Biochemist: The target is 6-carboxy-5,6,7,8-tetrahydropterin synthase from Acidobacteriota, with this sequence: MKAYLTRRYRFSASHRLHCAGMSAEENRAVYGKCNNPHGHGHNYFVEVTVAGQVDAKTGMVCNLADLDAFVNEKIVKRFDFENLNTLPEFAARVPTTENLCVEIYEILQREFHHAEIEKVRMEETMLNAFEYAGGREPRH

The starting design is a 67-residue minibinder: GYIMTKEELKEKFKNFISNYGIKSKEDVKEALEDDMPIMVDAFLAKAEEIDPELAEEFRAFIEEVLQ

Predicted starting complex, target first:
């Protein structure tokens, strides 16, 4: 029987939303205050949902300690208290919350092998959330 | 959930401040007050959690810059 486990993490990071291929006026129009040259910060919440069979011995989808150790070492430690614009992951991509969510999903999908990665959901404010569940095929 | 060491947080704080320190004191002041209050609050809260003396060091530096 397939079941799901969700764990919640947080980190604080700064970013500027700026596309080098657009003019200063276009960047200000598209990103507004998020284009401010100094950048701005967010307290991000990250929910990681994994899926799998409930193990008959342990009663768990996966070992929570394994998931927490991976996320803390590979995701939280990488981004916490960083300026996202300075990170290699965003050298060619604007560090939007959407792109950060996709990057976190891809790190998990490539490197966390103890369970299937169902989705990653991120909140940067109380007003919105971004969710990515994989990009194998378009859902149009 | 991530357990950050005092040394790690100090290094991250130094990097955060240095993004502004090569221009002018006025640029750093504007950045800290207007653009980055969430990051300033986050650094102070994390420092207080790890070592209250570190939080006082961060506060003293920020107050000096903002004078």

Structural biologist: Every structure and outcome here is computed by a prediction model, and none is measured.

Biochemist: The first step is Asp35Pro, in the binder's second helix. Is this variant going to bind the target worse?

Structural biologist: Yes, it is predicted to bind worse. Asp35 hydrogen-bonds to target Asn36 and His38 and rests against that histidine. Proline only grazes target Asn36, His40 and Gly41. Its side chain cannot form hydrogen bonds, which probably contributes to the loss. The starting design remains the running best.

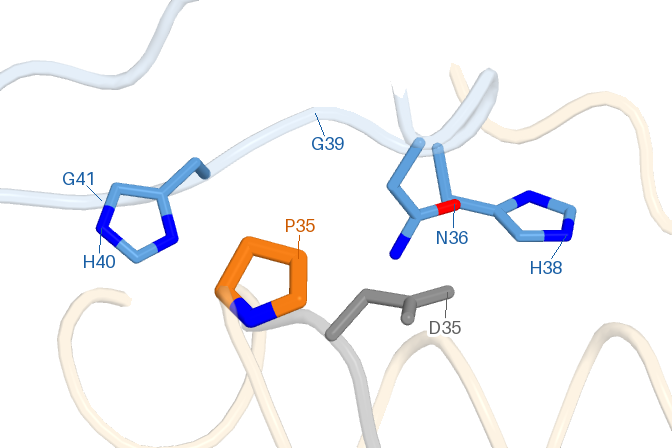
Asp35Pro, with the old side chain in gray, the new one in orange, and target Asn36, His38, Gly39, His40 and Gly41 in blue. Each close-up shows one of several predicted models, with close polar atoms joined by dashes; the text goes by what most predictions agree on, which may be fewer bonds.

Biochemist: What happens to affinity when Leu9Phe, in the first helix, is introduced together with Asp35Pro?

Structural biologist: Predicted affinity falls sharply. Leu9 touches target Phe81, whereas Phe9 finds no steady partner, and Pro35 exchanges the aspartate's hydrogen bonds for contact with target His40. Binder Phe16 and Tyr20 now reach target Ser14, while binder Met36 leaves target Gly39 and His40, suggesting that the binder shifts. Neither change is kept.

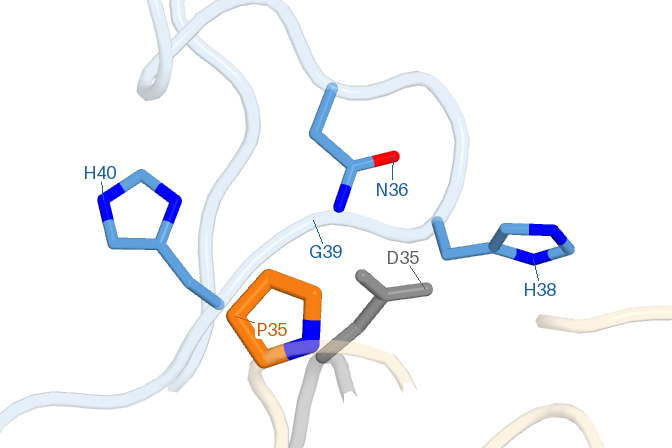
Asp35Pro beside target Asn36, His38, Gly39 and His40.

Biochemist: What is the net effect on binding of Glu30Asn with Lys46Arg, both in the second helix?

Structural biologist: Essentially no net effect is predicted. Asn30 gives up the glutamate's contact with target His38. Arg46 stays against target Phe81, like the lysine, and adds a salt bridge to target Asp80. These effects may cancel, or each may be small. The running best is unchanged.

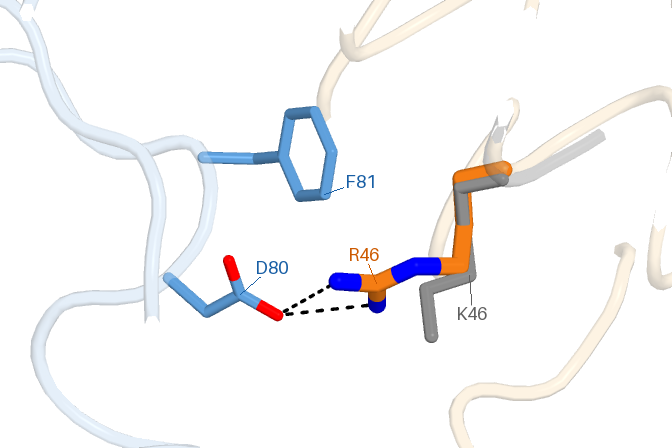
Lys46Arg with target Asp80 and Phe81.

Biochemist: Is the variant with Leu9Phe alone going to bind worse?

Structural biologist: Yes, far worse in the prediction, so this change is damaging by itself. Position 9 again loses target Phe81. Binder Lys12 also comes off that ring, and binder Asp35 loses its hydrogen bond to target Asn36, although new contacts form through binder Phe16 and Asn19. Phenylalanine is hydrophobic like leucine, but its bulk probably disturbs how the helix sits.

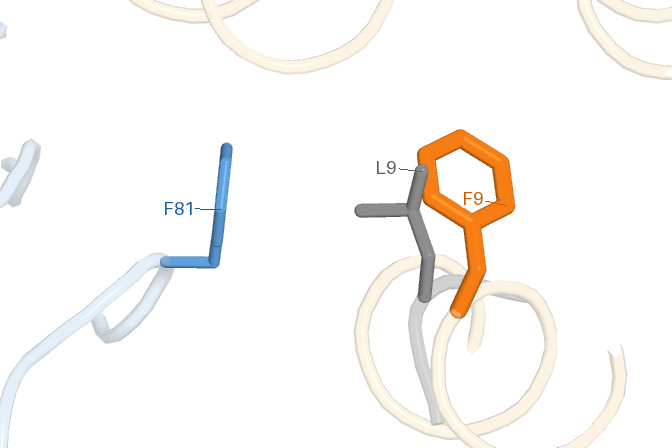
Leu9Phe with target Phe81.

Biochemist: What happens to affinity with Lys23Leu, in the loop between the helices, and Asp34Gly, in the second helix?

Structural biologist: Modelled affinity falls. Leu23 brushes target His38, where the lysine has no lasting contact, and neither residue at position 34 engages the target. However, binder Asp35 loses its hydrogen bond and packing with target His38. A flexible glycine next door may loosen the helix, though this step cannot separate the two changes.

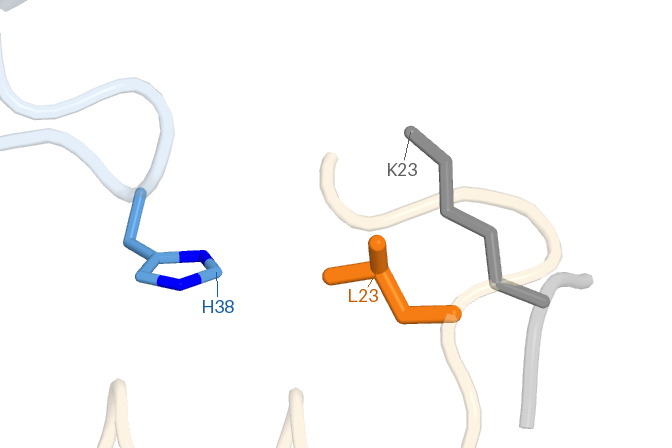
Lys23Leu near target His38.

Biochemist: What is the net effect of pairing Lys23Leu with Asn19Gln, in the first helix?

Structural biologist: A net gain in predicted binding, and both changes enter the running best. Asn19 scarcely reaches target Asn83, while glutamine, longer by a methylene group, hydrogen-bonds to it. Leu23 again only skims target His38. The new bond is a plausible explanation, but neither change is tried alone.

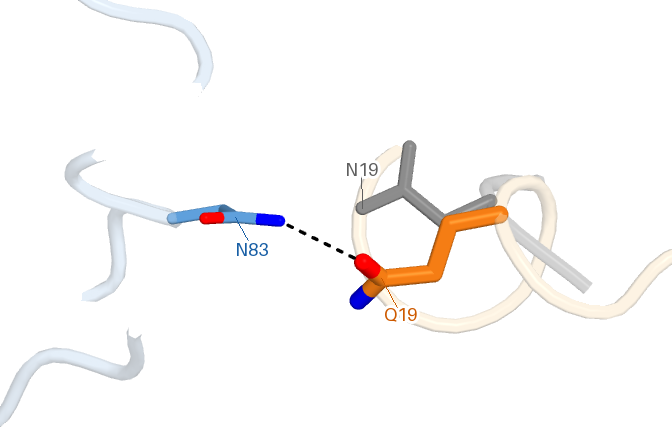
Asn19Gln with target Asn83.

Biochemist: Is a variant with Lys12Ile, in the first helix, and the reversal Leu23Lys going to bind worse?

Structural biologist: Yes, it is expected to bind far worse. Lys12 forms a salt bridge with target Glu82, hydrogen-bonds to the backbone of target Asp80 and lies against target Phe81. Isoleucine has no charged tip and keeps only the ring contact. Lys23 loses the faint touch on target His38, and binder Leu9, Gln19 and Glu30 lose contacts too. The missing polar interactions at position 12 are the likelier cause, though the reversal may contribute.

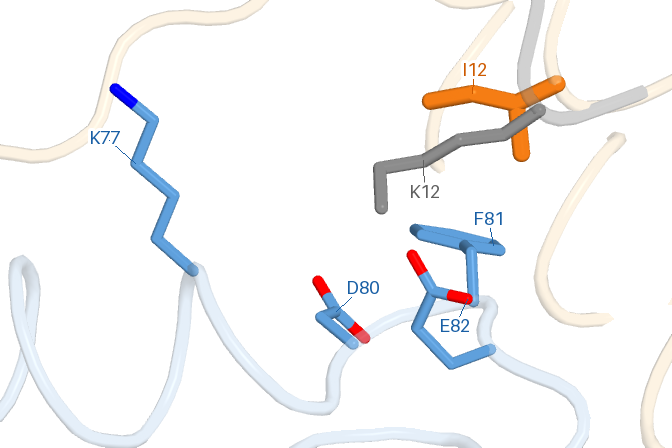
Lys12Ile among target Lys77, Asp80, Phe81 and Glu82.

Biochemist: What happens to affinity when Lys46Phe goes into the second helix?

Structural biologist: Computed affinity drops steeply. Both side chains lie against target Phe81, so the contacts do not explain it. Since arginine is tolerated here alongside Glu30Asn, the position may prefer a flexible, positively charged side chain near target Asp80.

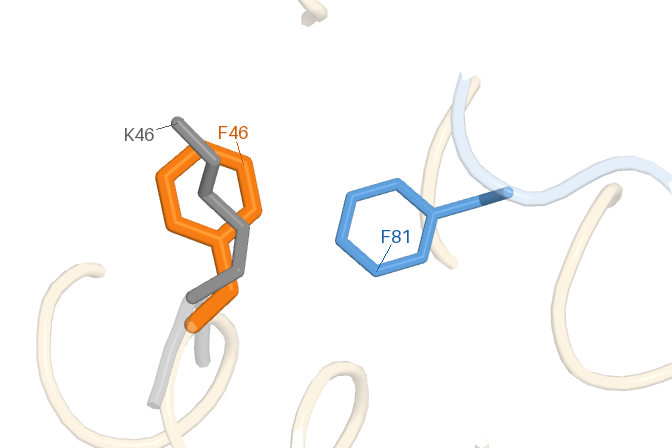
Lys46Phe with target Phe81.

Biochemist: What is the net effect of Tyr20Phe, in the first helix, combined with Asp35Pro?

Structural biologist: A net loss in predicted binding. Tyr20 leans on target His38 and hydrogen-bonds to its backbone, while phenylalanine, lacking the hydroxyl, holds no stable contact. Pro35 sits against target His38, Gly39 and His40 without the aspartate's hydrogen bonds, and binder Glu30 leaves that His38. Both changes remove polar links to the same target loop, so their shares are unclear.

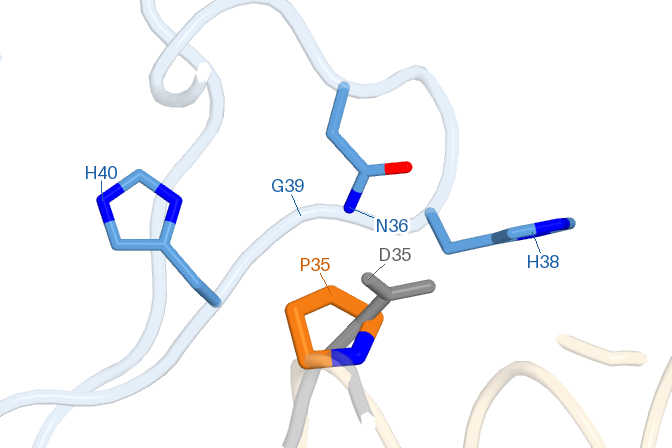
Asp35Pro near target Asn36, His38, Gly39 and His40.

Biochemist: Is the Pro37Ala variant, altered in the second helix, going to bind worse?

Structural biologist: No, it is predicted to bind about equally, and it is not kept. Neither residue has a steady partner on the target. Elsewhere, binder Asp35 gains a hydrogen bond between its backbone and that of target Gly41, while binder Tyr20 lets go of target His38. The gain may offset the loss.

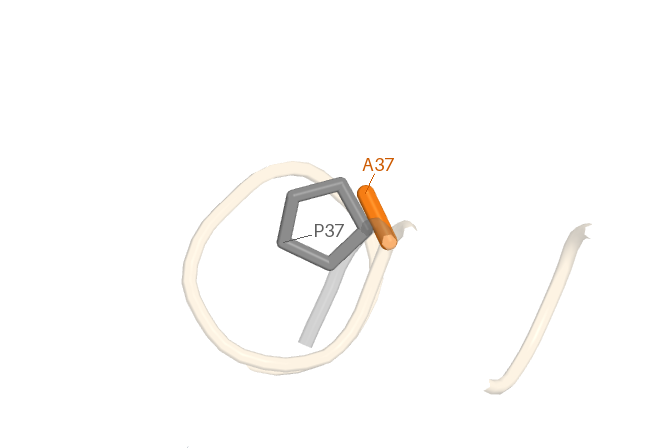
Pro37Ala, with no target residue close enough to be drawn.

Biochemist: What happens to affinity when Tyr2Phe, in the N-terminal loop, comes with Lys12Ile?

Structural biologist: Predicted affinity falls a long way. In the running best, Tyr2 rests on target Asn72 and Lys77, and Lys12 engages target Asp80, Phe81 and Glu82. The variant cannot be placed reliably on the target, so there are no new contacts to interpret. Both variants carrying Lys12Ile fare badly, which casts suspicion on it without isolating it.

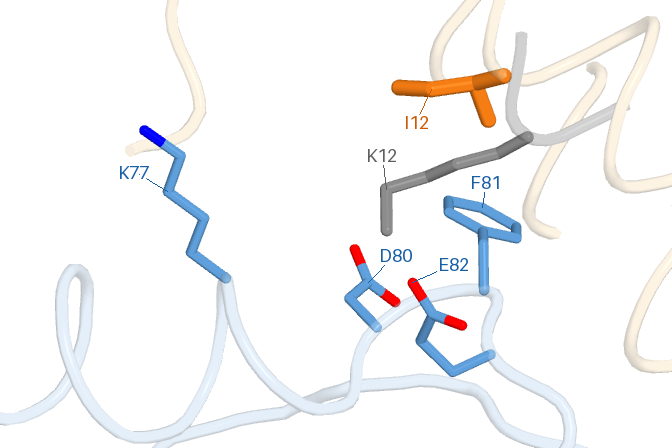
Lys12Ile with target Lys77, Asp80, Phe81 and Glu82.

Biochemist: What is the net effect of Asp35Pro alone, now that the running best carries Gln19 and Leu23?

Structural biologist: A large net loss in modelled binding. The hydrogen bonds to target Asn36 and His38 give way to contact with target His40. Binder Glu30 also loses target His38, and binder Met36 loses target Gly39. Proline restricts the backbone, so it may displace nearby residues as well.

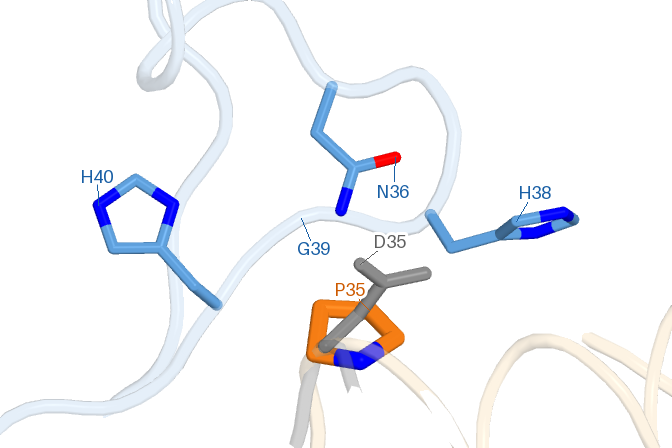
Asp35Pro alongside target Asn36, His38, Gly39 and His40.

Biochemist: Is a variant with Asp35Gly and Met36Asn, neighbours in the second helix, going to bind worse?

Structural biologist: Yes, the prediction is worse binding. Glycine loses the aspartate's hydrogen bonds and makes only glancing contacts. Met36 spans target Ser14, Gly39 and His40, whereas the shorter asparagine keeps that histidine and hydrogen-bonds to the backbone of target Gly41. Binder Tyr20 and Glu30 also stop resting on target His38. The new bond apparently cannot make up for all this.

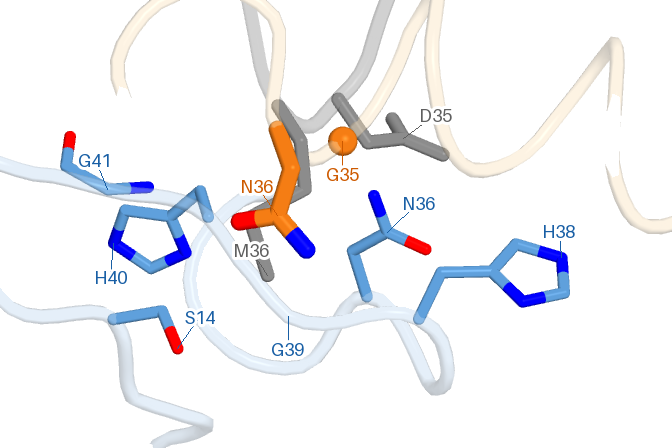
Met36Asn and Asp35Gly with target Ser14, Asn36, His38, Gly39, His40 and Gly41.

Biochemist: What happens to affinity when Phe43Pro is introduced into the second helix?

Structural biologist: It is predicted to fall greatly. Phe43 meets the aromatic ring of target Phe81, and with proline no trustworthy arrangement of the complex emerges. Proline removes the ring and lacks the amide hydrogen that a helix uses, so lost packing and a distorted helix could both be responsible.

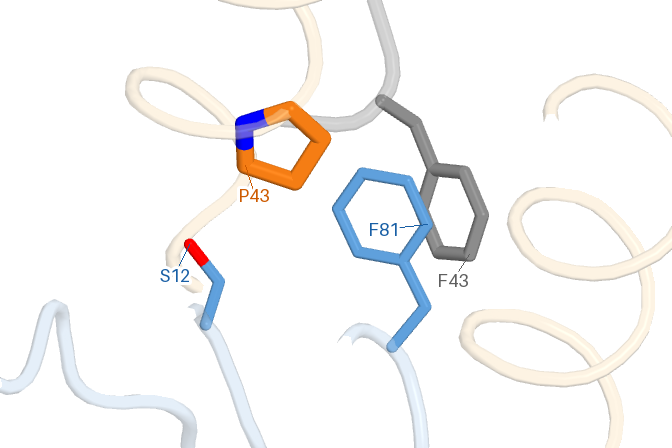
Phe43Pro with target Ser12 and Phe81.

Biochemist: What is the net effect when the running best takes Ala31Val, in the same helix?

Structural biologist: A net gain in computed binding, and this becomes the running best. Both residues contact target His38, and binder Glu30 no longer does. No new partner explains the gain, but valine's larger nonpolar surface may cover the histidine ring more snugly.

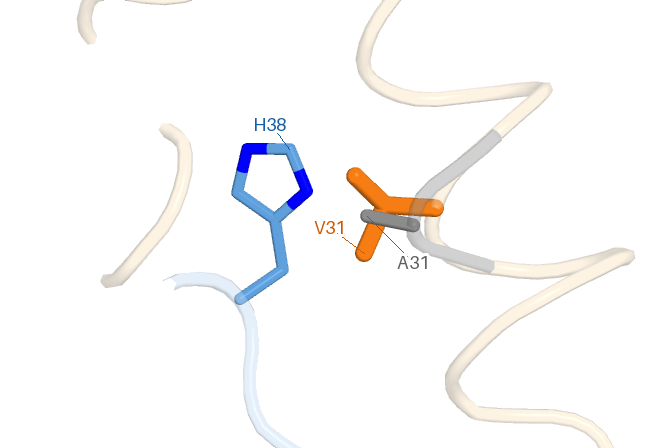
Ala31Val beside target His38.

Biochemist: With Val31 in the binder, is the Asp35Pro variant going to bind worse?

Structural biologist: Yes, it is predicted to bind much worse. Proline lies against target Asn36, Gly39 and His40, but the aspartate's hydrogen bonds to target Asn36 and His38 are gone. Touching this loop seems a poor substitute for bonding to it.

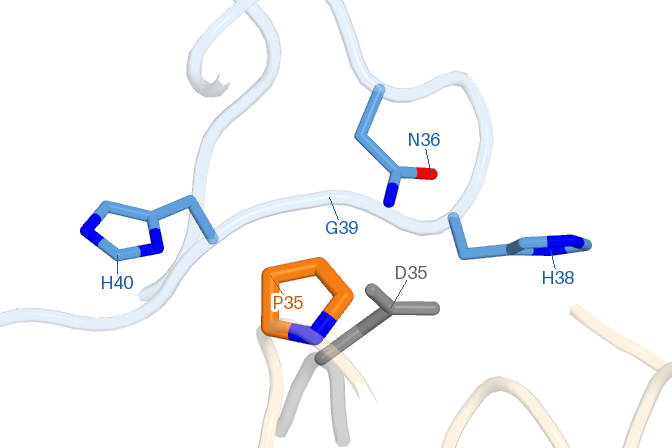
Asp35Pro with target Asn36, His38, Gly39 and His40.

Biochemist: What happens to affinity with Gly1Ser, at the binder's N-terminus?

Structural biologist: Predicted affinity holds about steady, and the change is not carried forward. Glycine has no persistent contact and serine only just reaches target Asn72, probably too lightly to matter at the end of a chain.

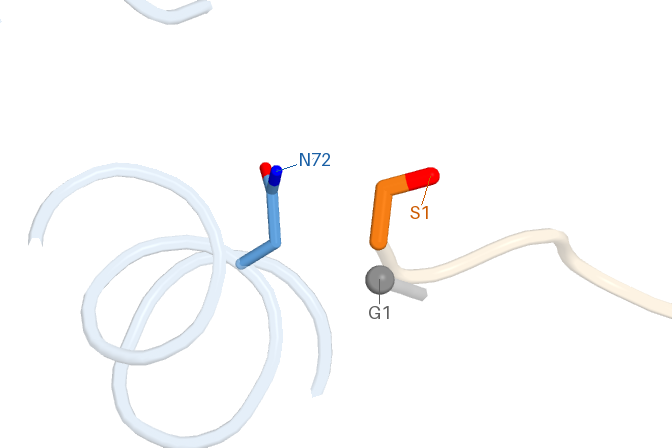
Gly1Ser near target Asn72.

Biochemist: Which design is best overall?

Structural biologist: The one carrying Asn19Gln, Lys23Leu and Ala31Val. It is predicted to bind far better than the start, with a confidently modelled interface. Its sequence is: GYIMTKEELKEKFKNFISQYGILSKEDVKEVLEDDMPIMVDAFLAKAEEIDPELAEEFRAFIEEVLQ

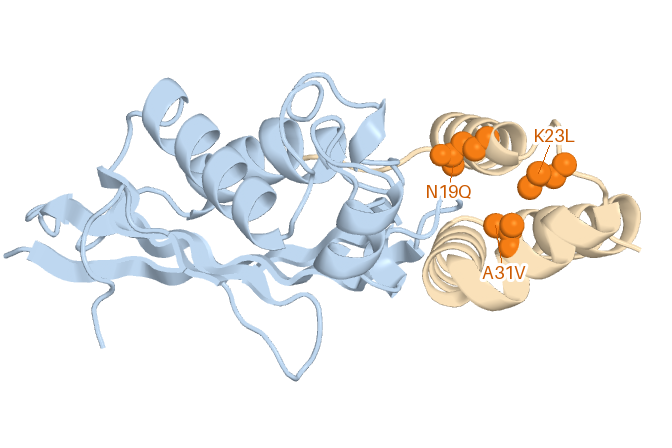
The whole final complex, with the target in pale blue, the binder in pale orange and the side chains that differ from the start as orange spheres.

Biochemist: What does this target want from a binder?

Structural biologist: The predictions favor nonpolar surfaces around target Phe81, supplied by binder Met4, Leu9, Met39, Ala42 and Phe43, along with the long side chains of Lys12 and Lys46. Beside that ring, they favor polar groups with enough reach: binder Lys12 for target Asp80 and Glu82, and probably binder Gln19 for target Asn83, although its gain comes together with Leu23.

At the target's His38 loop, they favor aspartate at binder position 35 for hydrogen bonding and valine over alanine at 31. Binder Tyr20 also bonds to this loop, though its contacts seem replaceable. Binder Met36, Ile38 and Met39 lay hydrophobic side chains over the adjoining target strands, and binder Tyr2 covers target Asn72 and Lys77.

The predictions argue against proline at binder positions 35 and 43, and against phenylalanine at 9 or 46, even with an aromatic partner nearby. Less certainly, because the evidence comes from paired changes, they disfavor glycine at 34 or 35 and removing the charge at 12.